Q: A phenylalanine on a helix of YxiS, a protein from Bacillota, marks the site for a 63-residue minibinder.

The target is: MNDKDKIIIDNYQQNEKMMILVFAQWCVNNDLDPLEVYYKAYPHQQQNKVLEEMTEQTVAKEEADFIATETVLQALQLFGNDDLAFTVQEEAENFIKRSHK

The starting binder is: ESSKRFIRIMLRLFIILIILKNQGASRETKESFIDSMYDYIKENFSEEDADKFYEQMKSFISQ

Co-folded model of the target and the binder:
């Protein structure tokens, strides 16, 4: 693998981490555990250390910027995480139902 | 807390790029944003942080 290929792969991997951070922070902002939501979408996957790492990088919702659900869905779909995007959509619909009570 | 300030800024900038990409913003618009944020990061954090940001975000807008 040449040096140019290494740079391309590393940049893609760092962008995947940022996508995971968007997802994780959205979960925290909505009082969800990112790990629980992730394993609901992928119940047979082994431990995801990158998700654990990025979850540790989140901040309390009182300190965080607002993240629209649509932004999370678009980020997840850009990286091919359609099952997780579906789960995020379901969780967001549950919030809407609860906020109308 | 201080160590998380950079990550919060990176998250905010990444979200803006996602929005621009989804709105069909031109490559020139996205590159101009990246250039402006490079200067901001360089001044407020480090040139090393700005270089990492620049390479990462250029990769993202080409994706």
């Amino acid at each position: 693998m040449n040096d140019k290929d290494k740079i391309i792969i590393d940049n893609y991997q760092q962008n995947e981490k940022m996508m995971i951070l968007v997802f994780a922070q959205w979960c925290v902002n909505n009082d969800l555990d990112p790990l629980e939501v992730y394993y609901k979408a992928y119940p047979h996957q082994q431990q995801n250390k990158v998700l654990e790492e990025m979850t540790e990088q989140t901040v309390a919702k009182e300190e965080a910027d607002f993240i629209a659900t649509e932004t999370v869905l678009q980020a997840l779909q850009l990286f091919g995480n359609d099952d997780l995007a579906f789960t995020v959509q379901e969780e967001a619909e549950n919030f809407i139902k609860r906020s109308h009570k | 807390e201080s160590s998380k300030r950079f990550i919060r800024i990176m998250l905010r900038l990444f979200i803006i790029l996602i929005i621009l990409k989804n709105q069909g913003a031109s490559r020139e618009t996205k590159e101009s944003f990246i250039d402006s944020m490079y200067d901001y990061i360089k001044e407020n954090f480090s040139e090393e942080d700005a270089d990492k940001f620049y390479e990462q975000m250029k990769s993202f807008i080409s994706q």

How do they meet?

A: The binder's first helix runs along target residues including M18, L21 and V22, while its third helix and tail reach N11, N15 and that phenylalanine, F79. All structures and binding changes here come from computation, and none is an experimental observation. Each round is compared with the baseline, the best design so far.

Q: What does K4E do in the binder's first helix?

A: The predicted effect is negative. K4 donates hydrogen bonds to the backbone of target E56 and T58 and rests against target V59. Glutamate cannot donate those bonds, which may be why the variant has no reliable pose.

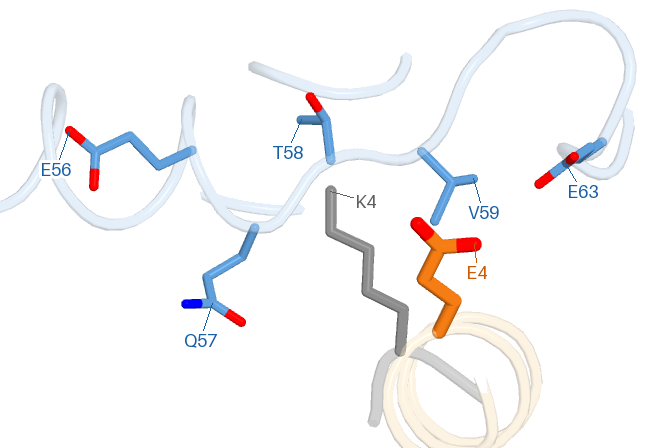
K4E beside target E56, Q57, T58, V59 and E63, with the old side chain gray, the new one orange and the target's residues blue. Only one of the repeated predictions is pictured each time, with dashes for its possible hydrogen bonds; a bond that most other predictions lack is treated as absent in the text.

Q: How about L11K/F14S/K21I/Q56L?

A: It comes out far behind in the prediction, and its placement is uncertain. In the baseline, L11 lies against target L21, V22 and Q25, F14 against M18 and V22, and K21 against L78, while Q56 hydrogen-bonds to target Q14 and N15. Both greasy contacts and hydrogen bonds probably suffer, but no single replacement can be blamed.

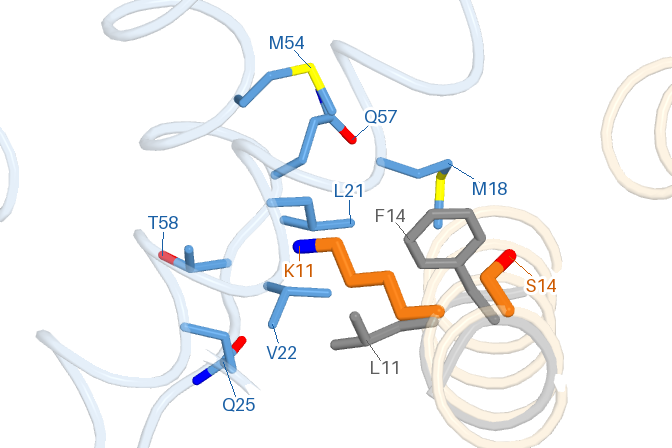
L11K and F14S, laid onto the earlier pose, near target M18, L21, V22 and Q25.

Q: And R8Y/L11K/R12K/M57I?

A: This set is predicted to be strongly deleterious, with no dependable pose. R8 normally touches target V59, R12 forms a salt bridge with target D65, and M57 only grazes target N15. L11K again puts a charge by a largely hydrophobic patch, a plausible cause that these combinations cannot isolate.

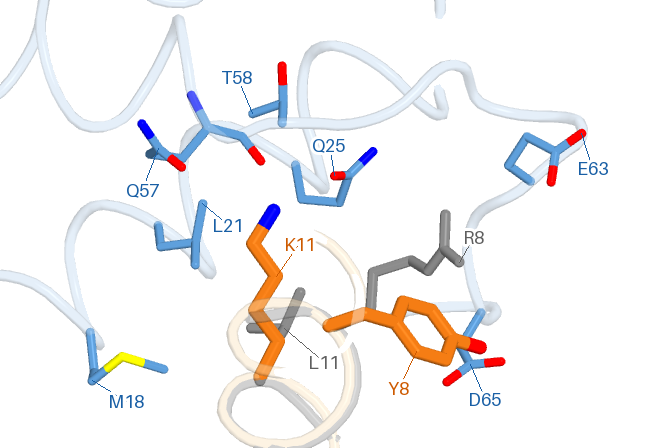
L11K and R8Y, laid onto the earlier pose, near target L21, Q25, Q57 and D65.

Q: What happens with I18V, in the first helix?

A: The predicted effect is large and positive, so it becomes the baseline. I18 touches target T71 and A75, whereas valine, one carbon smaller, touches only A75. Binder Q56 also gains packing against target N15. The smaller side chain may let the binder settle more snugly.

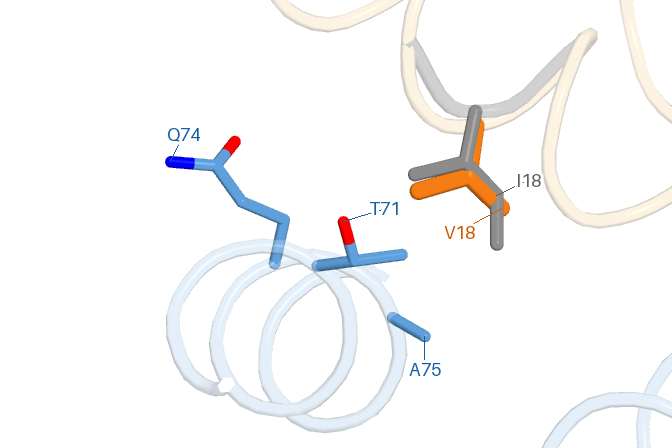
I18V with target T71, Q74 and A75.

Q: What about Q63Y, at the binder's tail?

A: It comes out far behind in the prediction. Q63 lies against target Y12 and F79, but tyrosine keeps only Y12, and the new contact between binder Q56 and target N15 disappears. The ring may be too bulky to sit as glutamine does.

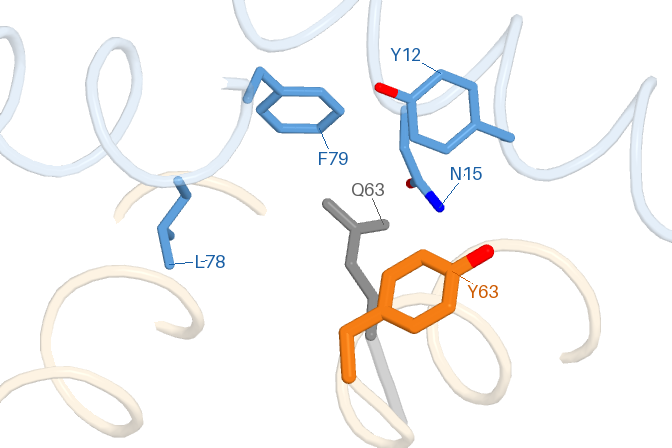
Q63Y with target Y12, N15, L78 and F79.

Q: How does K4E fare now that the binder carries V18?

A: The predicted effect is strongly negative. Here K4 bonds to the same backbone at target E56 and T58 and leans on Q57. The glutamate variant again cannot be placed with confidence, consistent with a need for a donor facing those carbonyls.

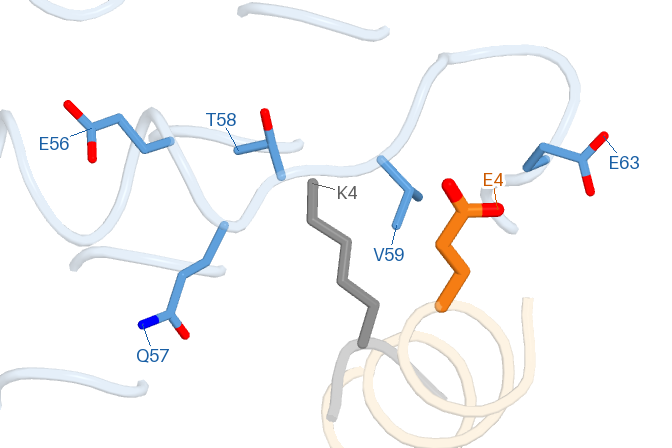
K4E with target E56, Q57, T58, V59 and E63.

Q: What does R8H do, one turn along that helix?

A: It is predicted to be strongly beneficial and joins V18 in the baseline. R8 at this stage touches target V59 and forms a salt bridge with target E63. Histidine gives up the bridge, keeps V59 and hydrogen-bonds to the backbone of target Q57, while binder I7 gains contact with target L21. A compact ring bonded to backbone may hold the helix better than a long, flexible arginine.

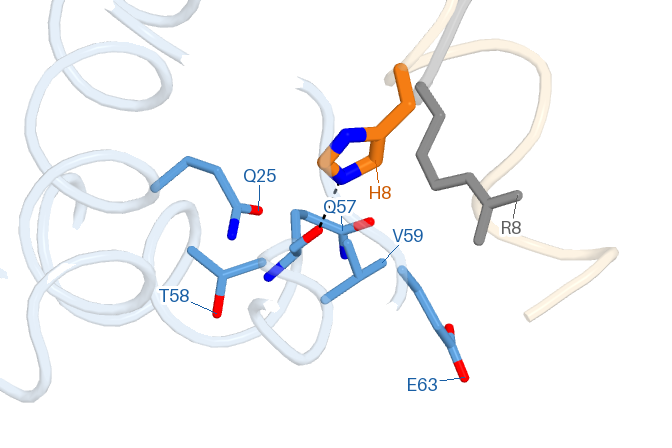
R8H with target Q25, Q57, T58, V59 and E63.

Q: And S2D, near the start of the first helix?

A: The variant comes out far behind in the prediction. Neither serine nor aspartate touches the target consistently, so the contacts do not explain the loss.

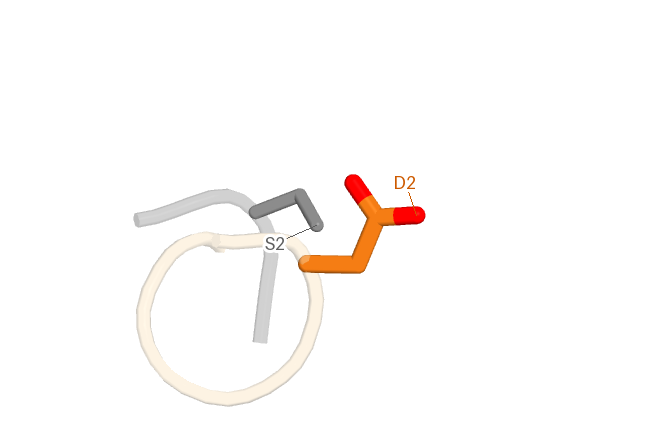
S2D, with no target residue close enough to be drawn.

Q: What of E55Q, in the third helix?

A: It is predicted to be neutral, and the baseline stays. E55 only brushes target N11. With glutamine there is a backbone hydrogen bond to N11, but an added bond evidently need not improve a design.

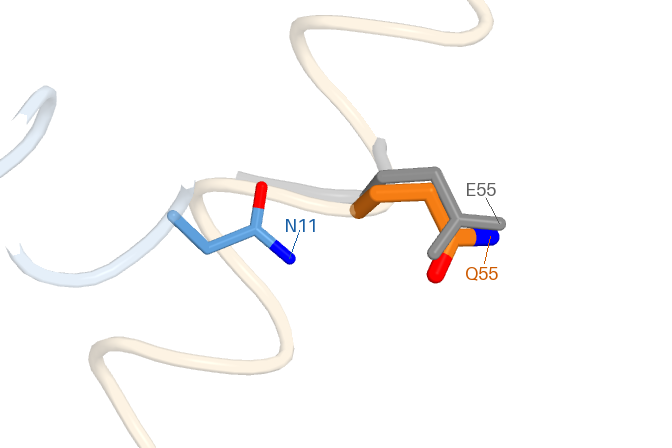
E55Q beside target N11.

Q: How does F60L do, further along that helix?

A: The prediction is essentially level, so it is not adopted. F60 touches target N15, L78 and F79. Leucine keeps N15 and F79 but loses L78, and binder V18 loses target A75. A medium hydrophobic side chain seems sufficient here.

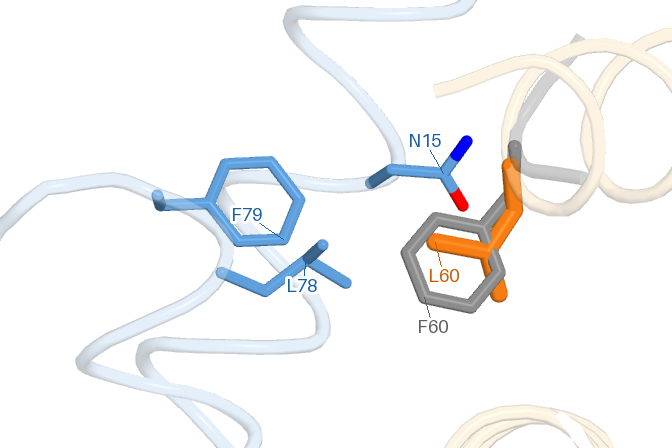
F60L with target N15, L78 and F79.

Q: What happens with E1R/K4F/I7S/F60Y?

A: The predicted effect is strongly negative, and no trustworthy pose emerges. The set removes K4's backbone bonds, shrinks I7 where it meets target L21 and Q57, and adds a hydroxyl to F60, which contacts target L78 and F79. E1 has only a glancing contact with target E63. Losing lysine fits the earlier results, though any of the four could contribute.

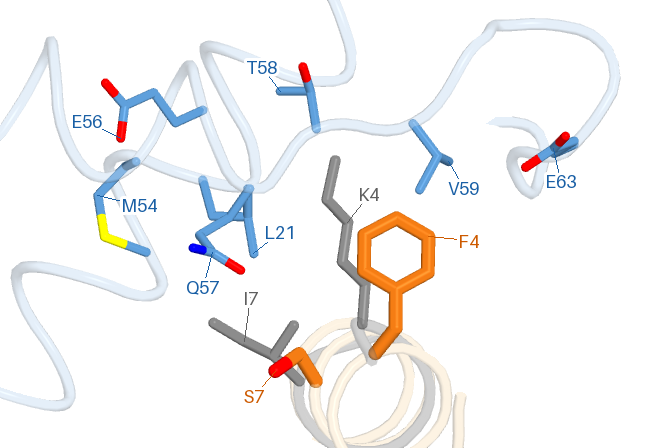
K4F and I7S, laid onto the earlier pose, near target L21, M54, E56, Q57 and T58.

Q: And F14V/K21R/N22G/E55D?

A: It is predicted to be highly deleterious, with the binding arrangement left unresolved. Baseline F14 spans target N15, M18, M19, V22 and F79, a surface valine is probably too small to cover. But K21 on target L78, N22 on Q74 and E55 near N11 change too, and glycine can weaken a helix.

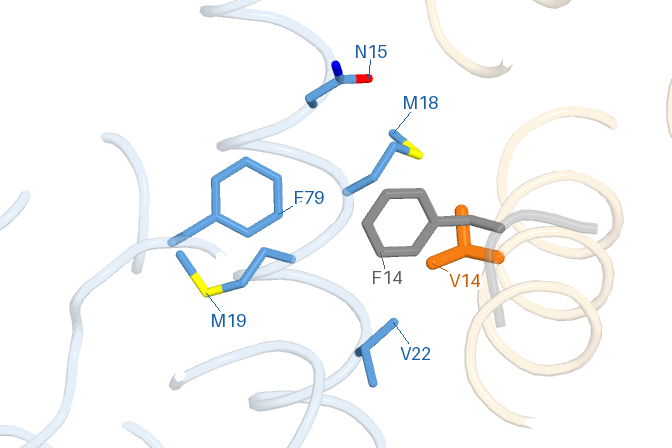
F14V with target N15, M18, M19, V22 and F79.

Q: What about F14H/N22Q/E55D/M57R?

A: This comes out far behind in the prediction and has no convincing pose. Histidine keeps a ring at binder position 14 but brings polarity to a mostly greasy surface. N22's contact with target Q74 and the marginal contacts of E55 and M57 are also at stake, so F14H is only a suspect.

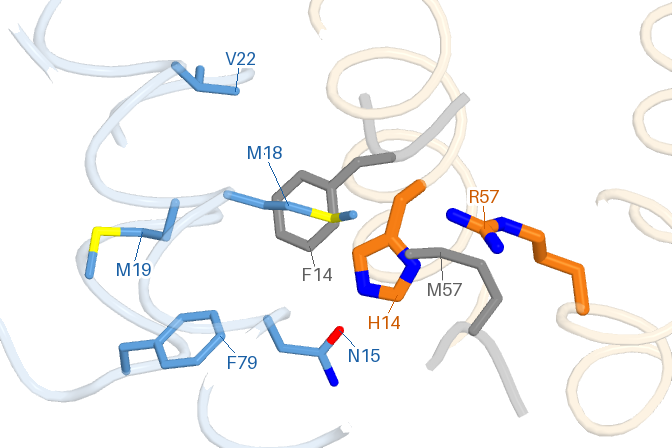
F14H and M57R with target N15, M18, M19, V22 and F79.

Q: What does Q63N do at the tail?

A: The predicted effect is negative. Asparagine, one carbon shorter, holds neither target Y12 nor F79, and binder F60 loses target L78. Taken with the tyrosine result, this suggests that glutamine's reach and slim shape suit the gap.

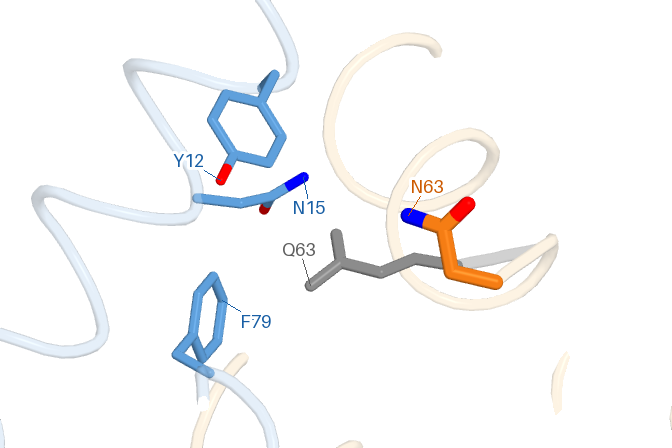
Q63N with target Y12, N15 and F79.

Q: And K4M, back in the first helix?

A: It is predicted to be strongly deleterious. Methionine still touches target V59 but loses Q57 and the backbone bonds to E56 and T58. Since it resembles lysine in shape, the charged amino group is probably what matters.

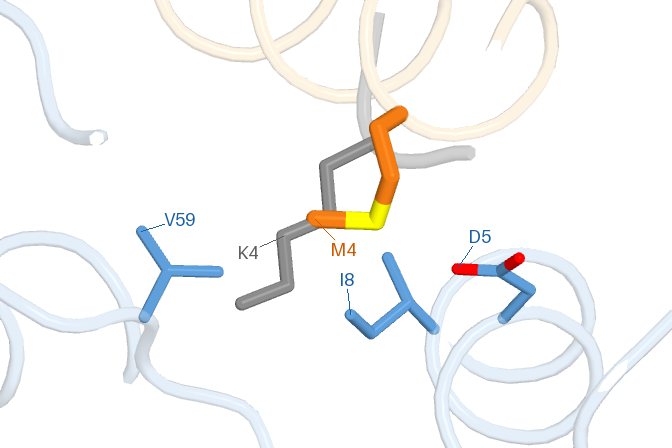
K4M, with the old binder laid onto the new pose, and target D5, I8 and V59.

Q: How does L11M/K58M/S59V/F60L fare?

A: It comes out ahead in the prediction and becomes the baseline. L11 touches target M18, L21 and V22, whereas M11 gives up M18 and adds Q25 and I67. Binder V59 keeps serine's contact with target N11 and adds Y12. L60 retains target N15 and F79 but drops L78, and binder position 58 has no lasting contact either way. Elsewhere, Q56 gains a backbone bond to target N11, and V18 loses target A75. F60L was neutral alone, so the wider packing of M11 and V59 may be responsible, but neither is isolated.

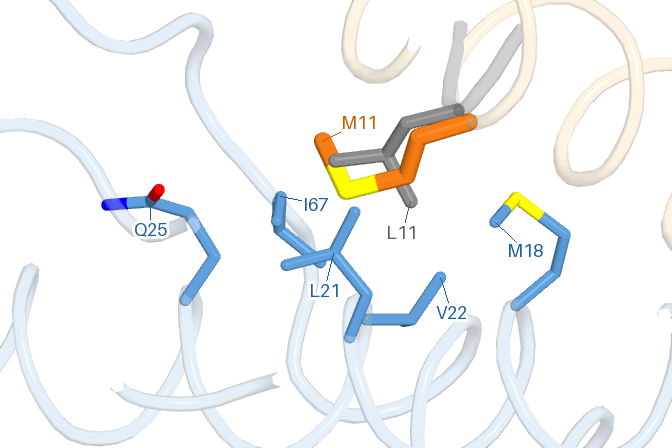
L11M with target M18, L21, V22, Q25 and I67.

Q: Which design is best overall?

A: The one carrying R8H/L11M/I18V/K58M/S59V/F60L, which comes out far ahead of the start in the prediction and has a confidently modelled interface.

Its sequence is: ESSKRFIHIMMRLFIILVILKNQGASRETKESFIDSMYDYIKENFSEEDADKFYEQMMVLISQ

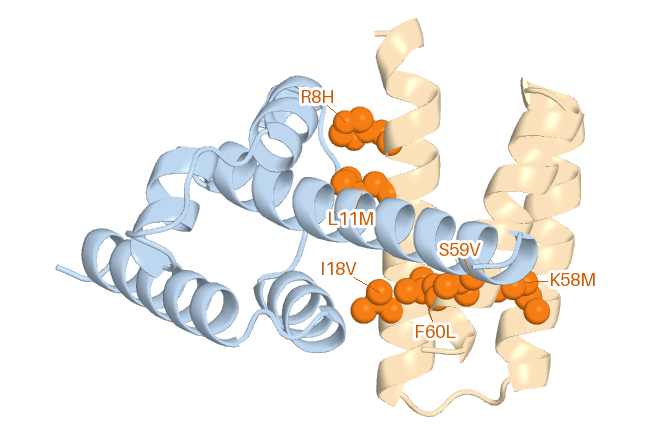
The whole final complex, with the target pale blue, the binder pale orange and the side chains that differ from the start as orange spheres.

Q: So what does this target want from a binder?

A: The predictions favor hydrogen-bond donors facing the target's backbone from E56 to T58, supplied by binder K4 and H8. They favor a hydrophobic face over target M18, L21 and V22, formed by I7, M11, F14 and I15, although the evidence for positions 7, 11 and 14 comes from combined replacements. At binder position 18, near target Q74 and A75, valine is preferred to isoleucine.

On the third helix, Q56 bonds to target N11 and N15, and position 60 accepts leucine or phenylalanine against F79. At the tail, Q63 spans target Y12 and F79. The best design also keeps the salt bridge from R12 to target D65, which is never varied alone.

The predictions argue against losing the lysine at binder position 4, putting tyrosine or asparagine at 63, or placing aspartate at 2. More tentatively, they disfavor a charge at 11 and a small or polar side chain at 14.